Designing a minibinder against an Elusimicrobiota response regulator

This site asked a binder to cover exposed nonpolar side chains on two helices while also accommodating a loop with open backbone groups and a rim of charged residues. The target was a response regulator from an Elusimicrobiota bacterium, possibly a single domain of the protein. All structures and effects described here came from computation, and none from experiment.

Target sequence: MSGTVLIVEDDPSIREMMQEALAAQGHSAMVAASGEEALTLLEIRPVDLVIMDLRMPGMNGVETAIAMKHRWPHRPIILCTVCEEWRVREHIGRSIQAYLPKPFTFHQLKDTVETTLAGVP

Starting binder, 66 residues: MSEENFRIVDRRLRELKRAVENGEIEDLVIFARLLGGIKALAESPEQKREIRRVHREWLERQKEKQ

Predicted complex (target, then binder):
Amino acid sequence: MSGTVLIVEDDPSIREMMQEALAAQGHSAMVAASGEEALTLLEIRPVDLVIMDLRMPGMNGVETAIAMKHRWPHRPIILCTVCEEWRVREHIGRSIQAYLPKPFTFHQLKDTVETTLAGVP
Amino acid sequence: MSEENFRIVDRRLRELKRAVENGEIEDLVIFARLLGGIKALAESPEQKREIRRVHREWLERQKEKQ
């Protein structure tokens, strides 16, 4: 199942690599370097799924995820995060459809995206 | 331009290329950071071309894994 994915990631090397990996997997990928840029893009362009870095300078992924769920409550969000998943769950609860722990492989990215797009529990 | 940067890029690129050929790098984030560090220093058109080649080879190897 293919889809349009928005990648919200402040590291340009990781952002570019994820975009190319998703394209190689048959998805369309859009990118944003910040939560604010991502929110602006979502106002004008539909996406099927958002992958969001938890830790970004200035605005964190939790704040951005809450804002996105307020505006687009049905759009799935994957949090891409370094350790301490339990801390994230305490702050976000059920708003996040999946976690993609860093570091991750090409296939972990593929499997997480495809599972989320399919809506599998 | 730095002659030191040219030598650093050349060495790191050879090491990365060997690691990719040997299947030693499966992690996307790690590969992205290694390649990104090399790209930040590369000034030579030849080095930039080799960077793109190594990137494509890594990606193709990941696609072939099942």

At the start, binder residues 27 to 32, where a loop entered helix 2, lay against target I14, M17, P103 and F104. Binder helix 3 ran across target M17, A24 and F106.

1. D27→S was predicted to be helpful. In the binder loop, aspartate had touched target P103 and F104 and hydrogen-bonded to the F104 backbone. Serine only grazed this loop, while binder H55 gained contact with target E20. Removing a charge beside nonpolar residues may have eased burial. This mutant became the running best.

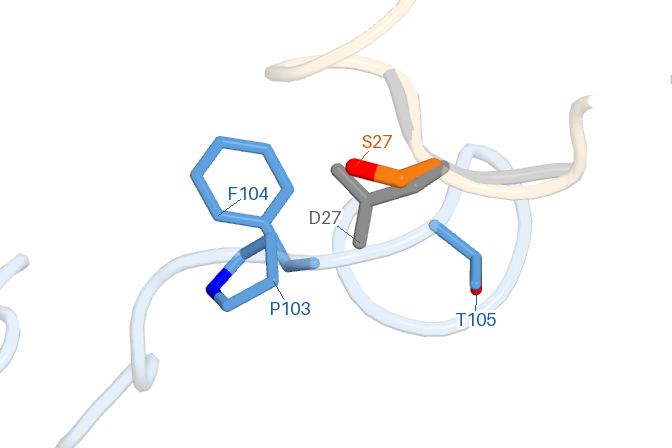
D27→S beside target P103, F104 and T105, with the old side chain in gray, the new one in orange and target residues in blue. Throughout, dashed lines are the polar contacts of just the one model drawn; the text goes by what most predictions agree on, which may be fewer bonds.

2. L28→F was predicted to be very harmful. Leucine, in binder helix 2, had rested against target M17, F104 and T105, sharing a backbone-to-backbone hydrogen bond with F104. The mutant could not be placed reliably, suggesting that a rigid ring did not fit there. L28 stayed.

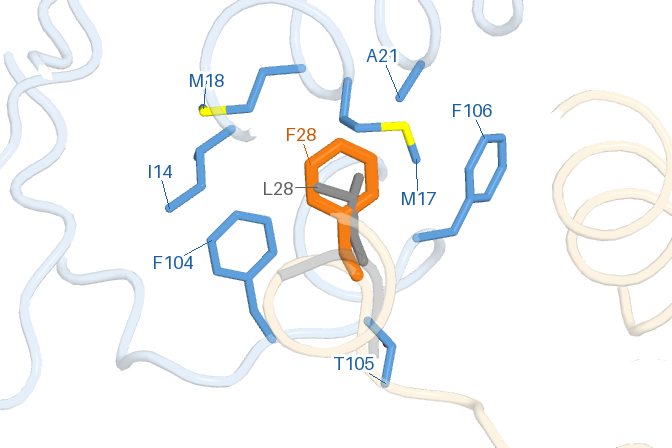
L28→F among target I14, M17, M18, A21, F104, T105 and F106.

3. Together, A32→W and W58→I were predicted to be strongly harmful, and both were dropped. A32 in helix 2 had sat against target I14 and M17, and W58 in helix 3 against M17. No dependable arrangement emerged. Either crowding at 32 or lost aromatic cover at 58 could have been responsible.

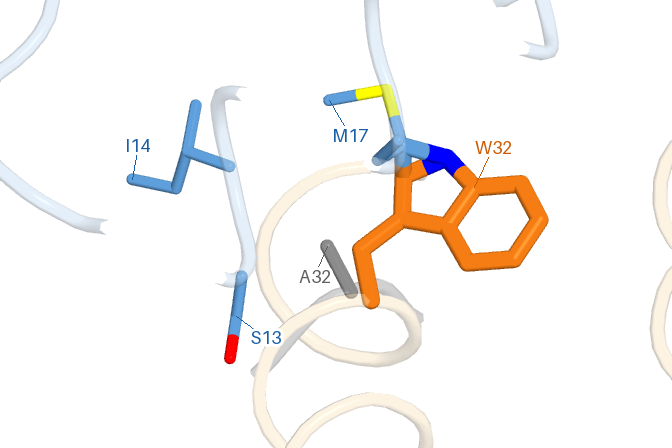
A32→W with target S13, I14 and M17.

4. R33→K was predicted to be harmless, with no gain. Both long, positive side chains reached from helix 2 to form a salt bridge with target D11 and lie along I14, which probably made them interchangeable. The running best kept arginine.

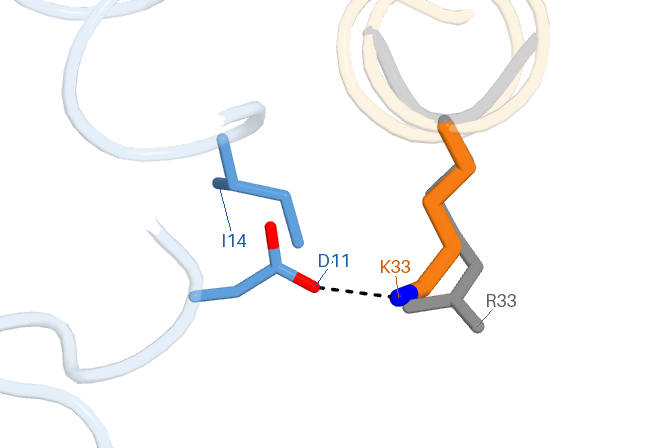
R33→K with target D11 and I14.

5. At the same position, R33→N was predicted to be harmful and was discarded. The short, neutral asparagine hardly reached target D11 or I14, giving up both the salt bridge and the nonpolar contact. Length, charge or both appeared to matter.

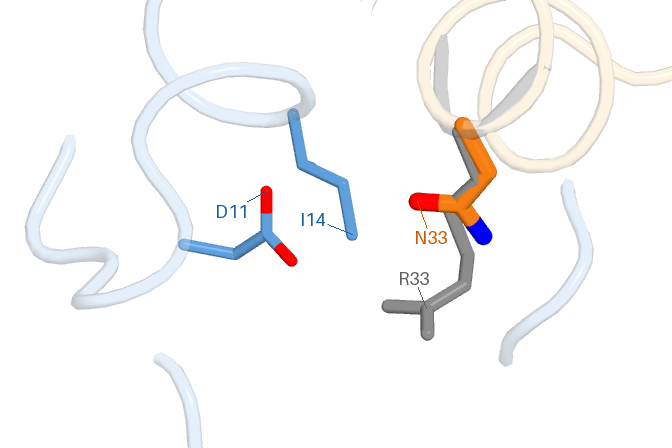
R33→N with target D11 and I14.

6. For A32→P, the predicted effect was very harmful. Proline kept alanine's contacts with target I14 and M17 and added S13, while binder L28 gained target A21, F106 and L109. However, binder V29 lost target I14, and binder H55 lost its side-on contact with target E20. Proline lacks an amide hydrogen and may have distorted helix 2. Alanine was retained.

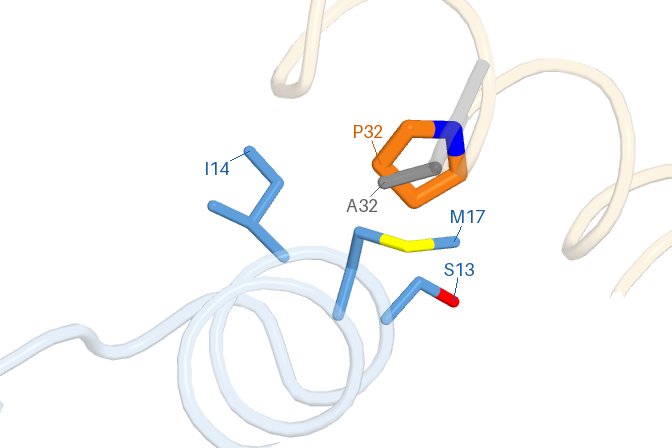
A32→P with target S13, I14 and M17.

7. The pair V29→T and E64→R was predicted to be helpful, and both entered the running best. In helix 2, threonine preserved valine's contacts with target I14, P103 and F104 and added a hydrogen bond to the F104 backbone. Position 64 in helix 3 had no lasting target contact before or after, although binder L59 and K63 now met target A24. This mutant could not separate the two substitutions.

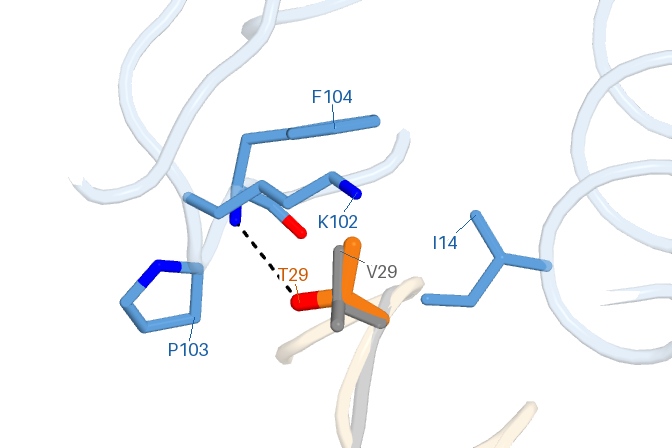
V29→T with target I14, K102, P103 and F104.

8. Combining A32→W with Q62→W was predicted to be severely harmful, and neither was kept. Alanine had touched target S13, I14 and M17. Q62 in helix 3 had lain against target F106 and made a backbone hydrogen bond with H107. The mutant found no credible placement. Tryptophan at 32 was common to this mutant and mutant 3, making it a suspect, though it was never tested alone.

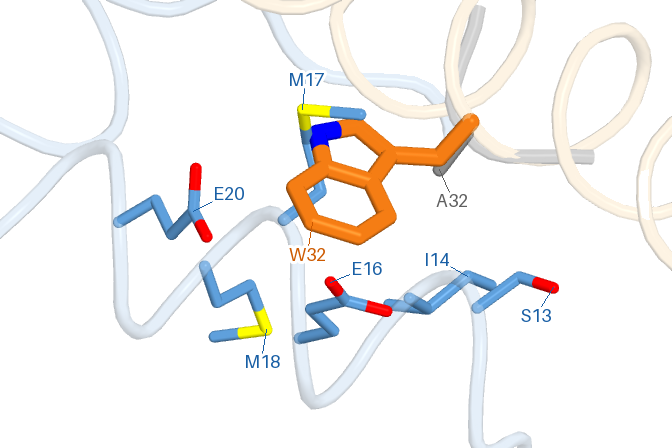
A32→W, laid onto the earlier design's pose, with target S13, I14, E16, M17, M18 and E20.

9. Q66→N was predicted to be harmless but was not adopted. The binder's terminal glutamine had touched target H107 and K110, whereas the shorter asparagine only brushed H107. These peripheral contacts apparently contributed little.

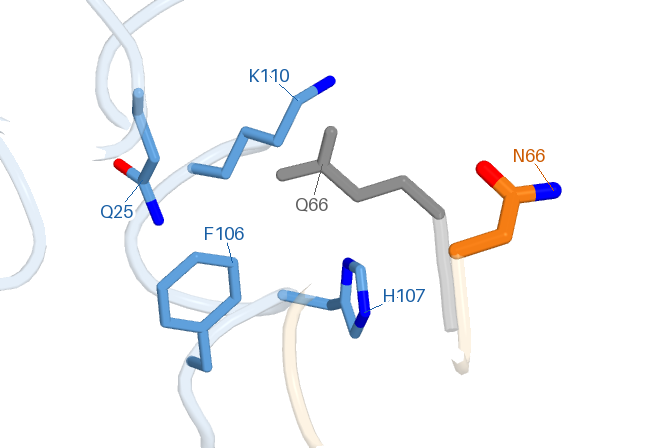
Q66→N with target Q25, F106, H107 and K110.

10. L28→M with Q66→D was predicted to be very harmful, leaving the running best unchanged. Methionine kept leucine's contacts and backbone bond and also reached target M18, A21 and L109. Aspartate hydrogen-bonded to target H107 but lost K110, and binder L59 and K63 left target A24. The longer side chain at 28 may have displaced helix 3, but the new terminal charge could not be ruled out.

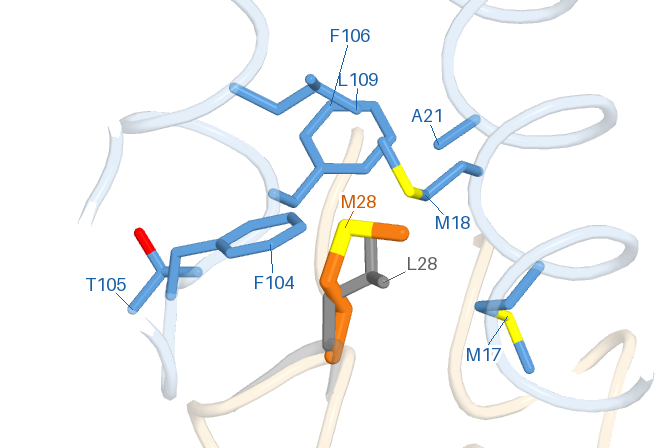
L28→M among target M17, M18, A21, F104, T105, F106 and L109.

11. H55→A was predicted to be helpful and was carried forward. Histidine in helix 3 had touched target M17 and hydrogen-bonded to E20, while alanine scarcely reached either. Binder L59 now met target M17, E20 and A21 and gave up A24, and binder A32 lost target S13. Removing the ring plausibly let the leucine settle closer, exchanging a polar bond for better nonpolar contact.

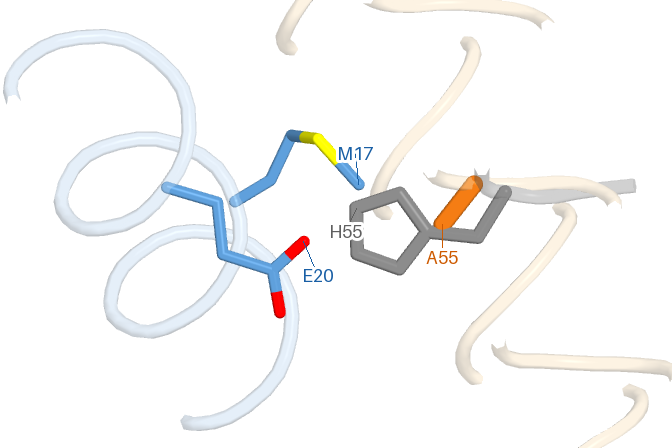
H55→A with target M17 and E20.

12. Tried in the new running best, R33→K was predicted to be harmless. Here arginine touched target I14 but lacked the D11 salt bridge and lay near the positive target K102. Lysine kept I14 and restored the bridge without any overall gain, suggesting that reach toward I14 mattered more than this ion pair. R33 stayed.

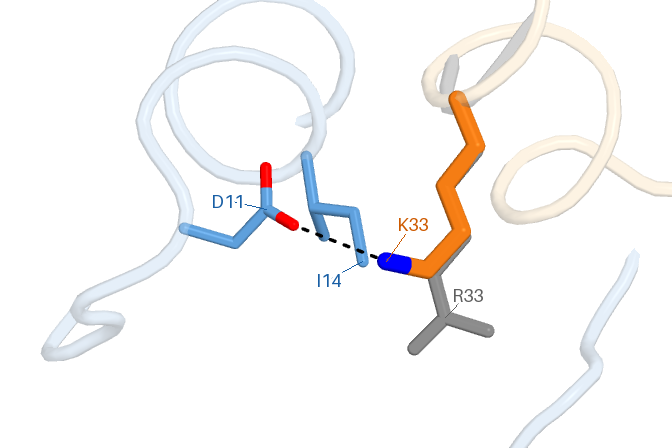
R33→K in the updated binder, with target D11 and I14.

13. D10→S, in binder helix 1, was predicted to be harmless and was not retained. Neither residue made lasting contact with the target. Binder S27, which by then hydrogen-bonded to the target F104 backbone, lost that bond at no evident cost.

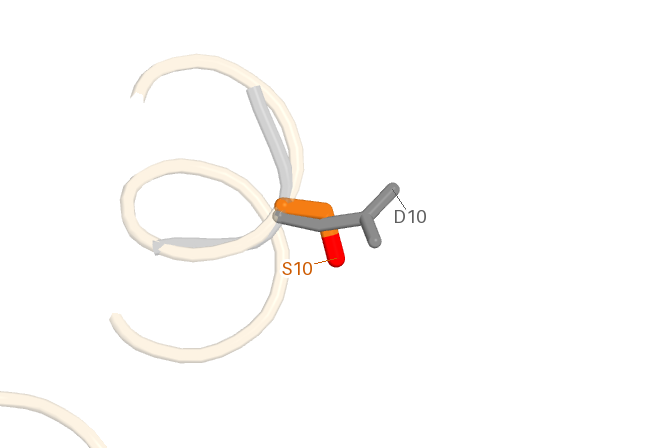
D10→S, with no target residue close enough to be drawn.

14. S27→D with T29→F was predicted to be strongly harmful, and both were set aside. Aspartate kept the bond to the target F104 backbone and touched P103. Phenylalanine retained target I14 and F104 and reached K102, but lost P103 and threonine's hydrogen bond. Binder I30 also lost target P103. The ring may have pushed the target loop away, although aspartate had already been the less favored residue at 27.

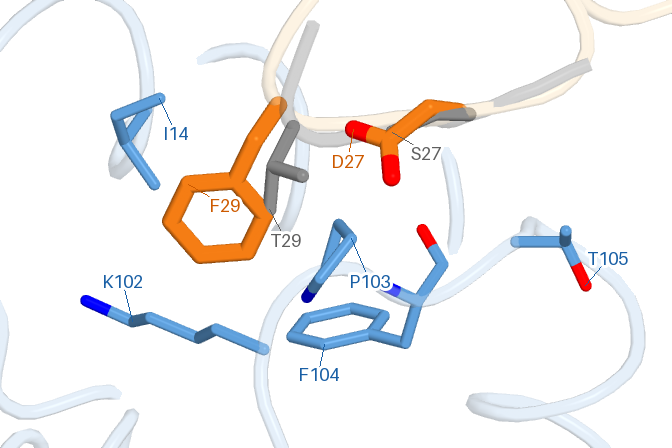
T29→F and S27→D with target I14, K102, P103, F104 and T105.

15. The substitution A32→G was predicted to be harmful. Without the methyl group, position 32 made only faint contact with target S13, I14 and M17. Binder L28 gained target M18, but binder L59 lost target M17. Glycine probably left a gap and loosened the helix, so alanine remained.

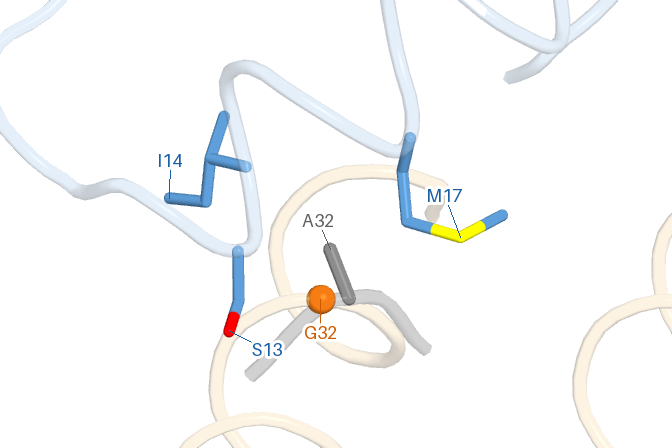
A32→G with target S13, I14 and M17.

16. Reverting with T29→V was predicted to be harmless. Valine touched the same target I14, P103 and F104 without the hydrogen bond. The shared branched shape thus seemed more important than the hydroxyl, and the contacts left the gain in mutant 7 unexplained. T29 was kept.

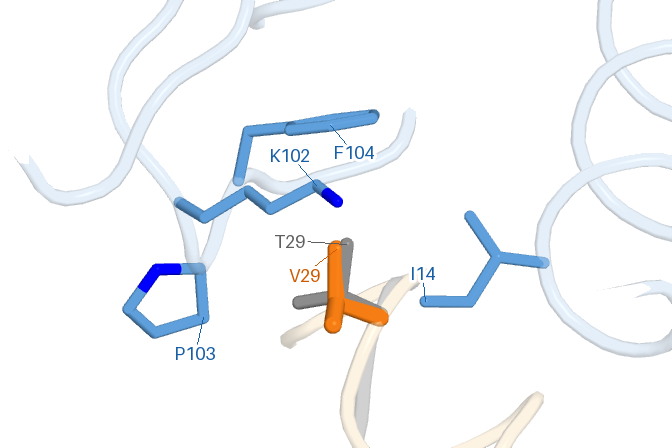
T29→V with target I14, K102, P103 and F104.

17. K63→L was predicted to be harmless, and lysine stayed. In helix 3 it had touched target A24 and F106, while leucine met only F106. Neither the charge nor the A24 contact appeared essential.

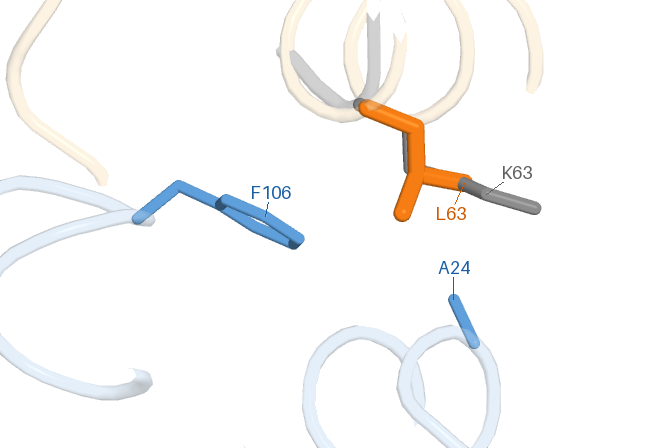
K63→L with target A24 and F106.

The best design overall was mutant 11, which carried D27→S, V29→T, H55→A and E64→R. It was predicted to be far better than the start, with a confidently modelled interface.

Final binder: MSEENFRIVDRRLRELKRAVENGEIESLTIFARLLGGIKALAESPEQKREIRRVAREWLERQKRKQ

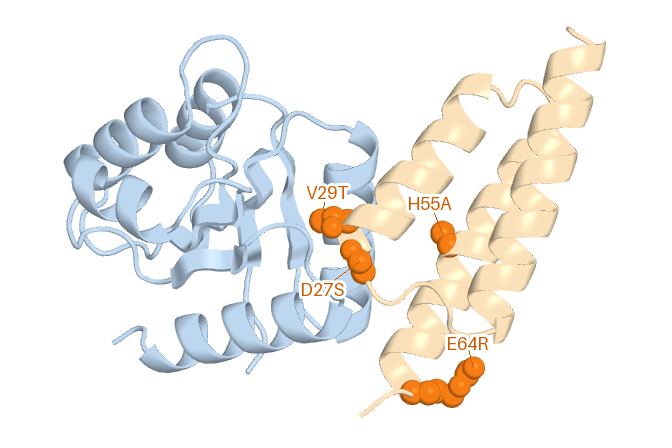
The final complex, with the target in pale blue, the binder in pale orange and side chains that differ from the start as orange spheres.

The predictions favored a close nonpolar fit over target I14, M17, P103, F104 and F106. On the binder, this meant a small neutral serine at 27, leucine at 28 with its backbone bond to target F104, threonine or valine at 29, alanine at 32, and a long arginine or lysine at 33. In helix 3, alanine at 55 was preferred, apparently making room for L59. Binder F31, W58 and Q62 also lined the interface but were never tested individually, while positions 10, 63 and 66 tolerated their single substitutions.

The predictions argued against phenylalanine at 28, proline or glycine at 32, and asparagine at 33. Methionine at 28, phenylalanine at 29 and tryptophan at 32 were also suspect, though seen only in paired substitutions. Extra contacts or hydrogen bonds did not reliably improve the predicted interface, and a snug fit seemed to matter more.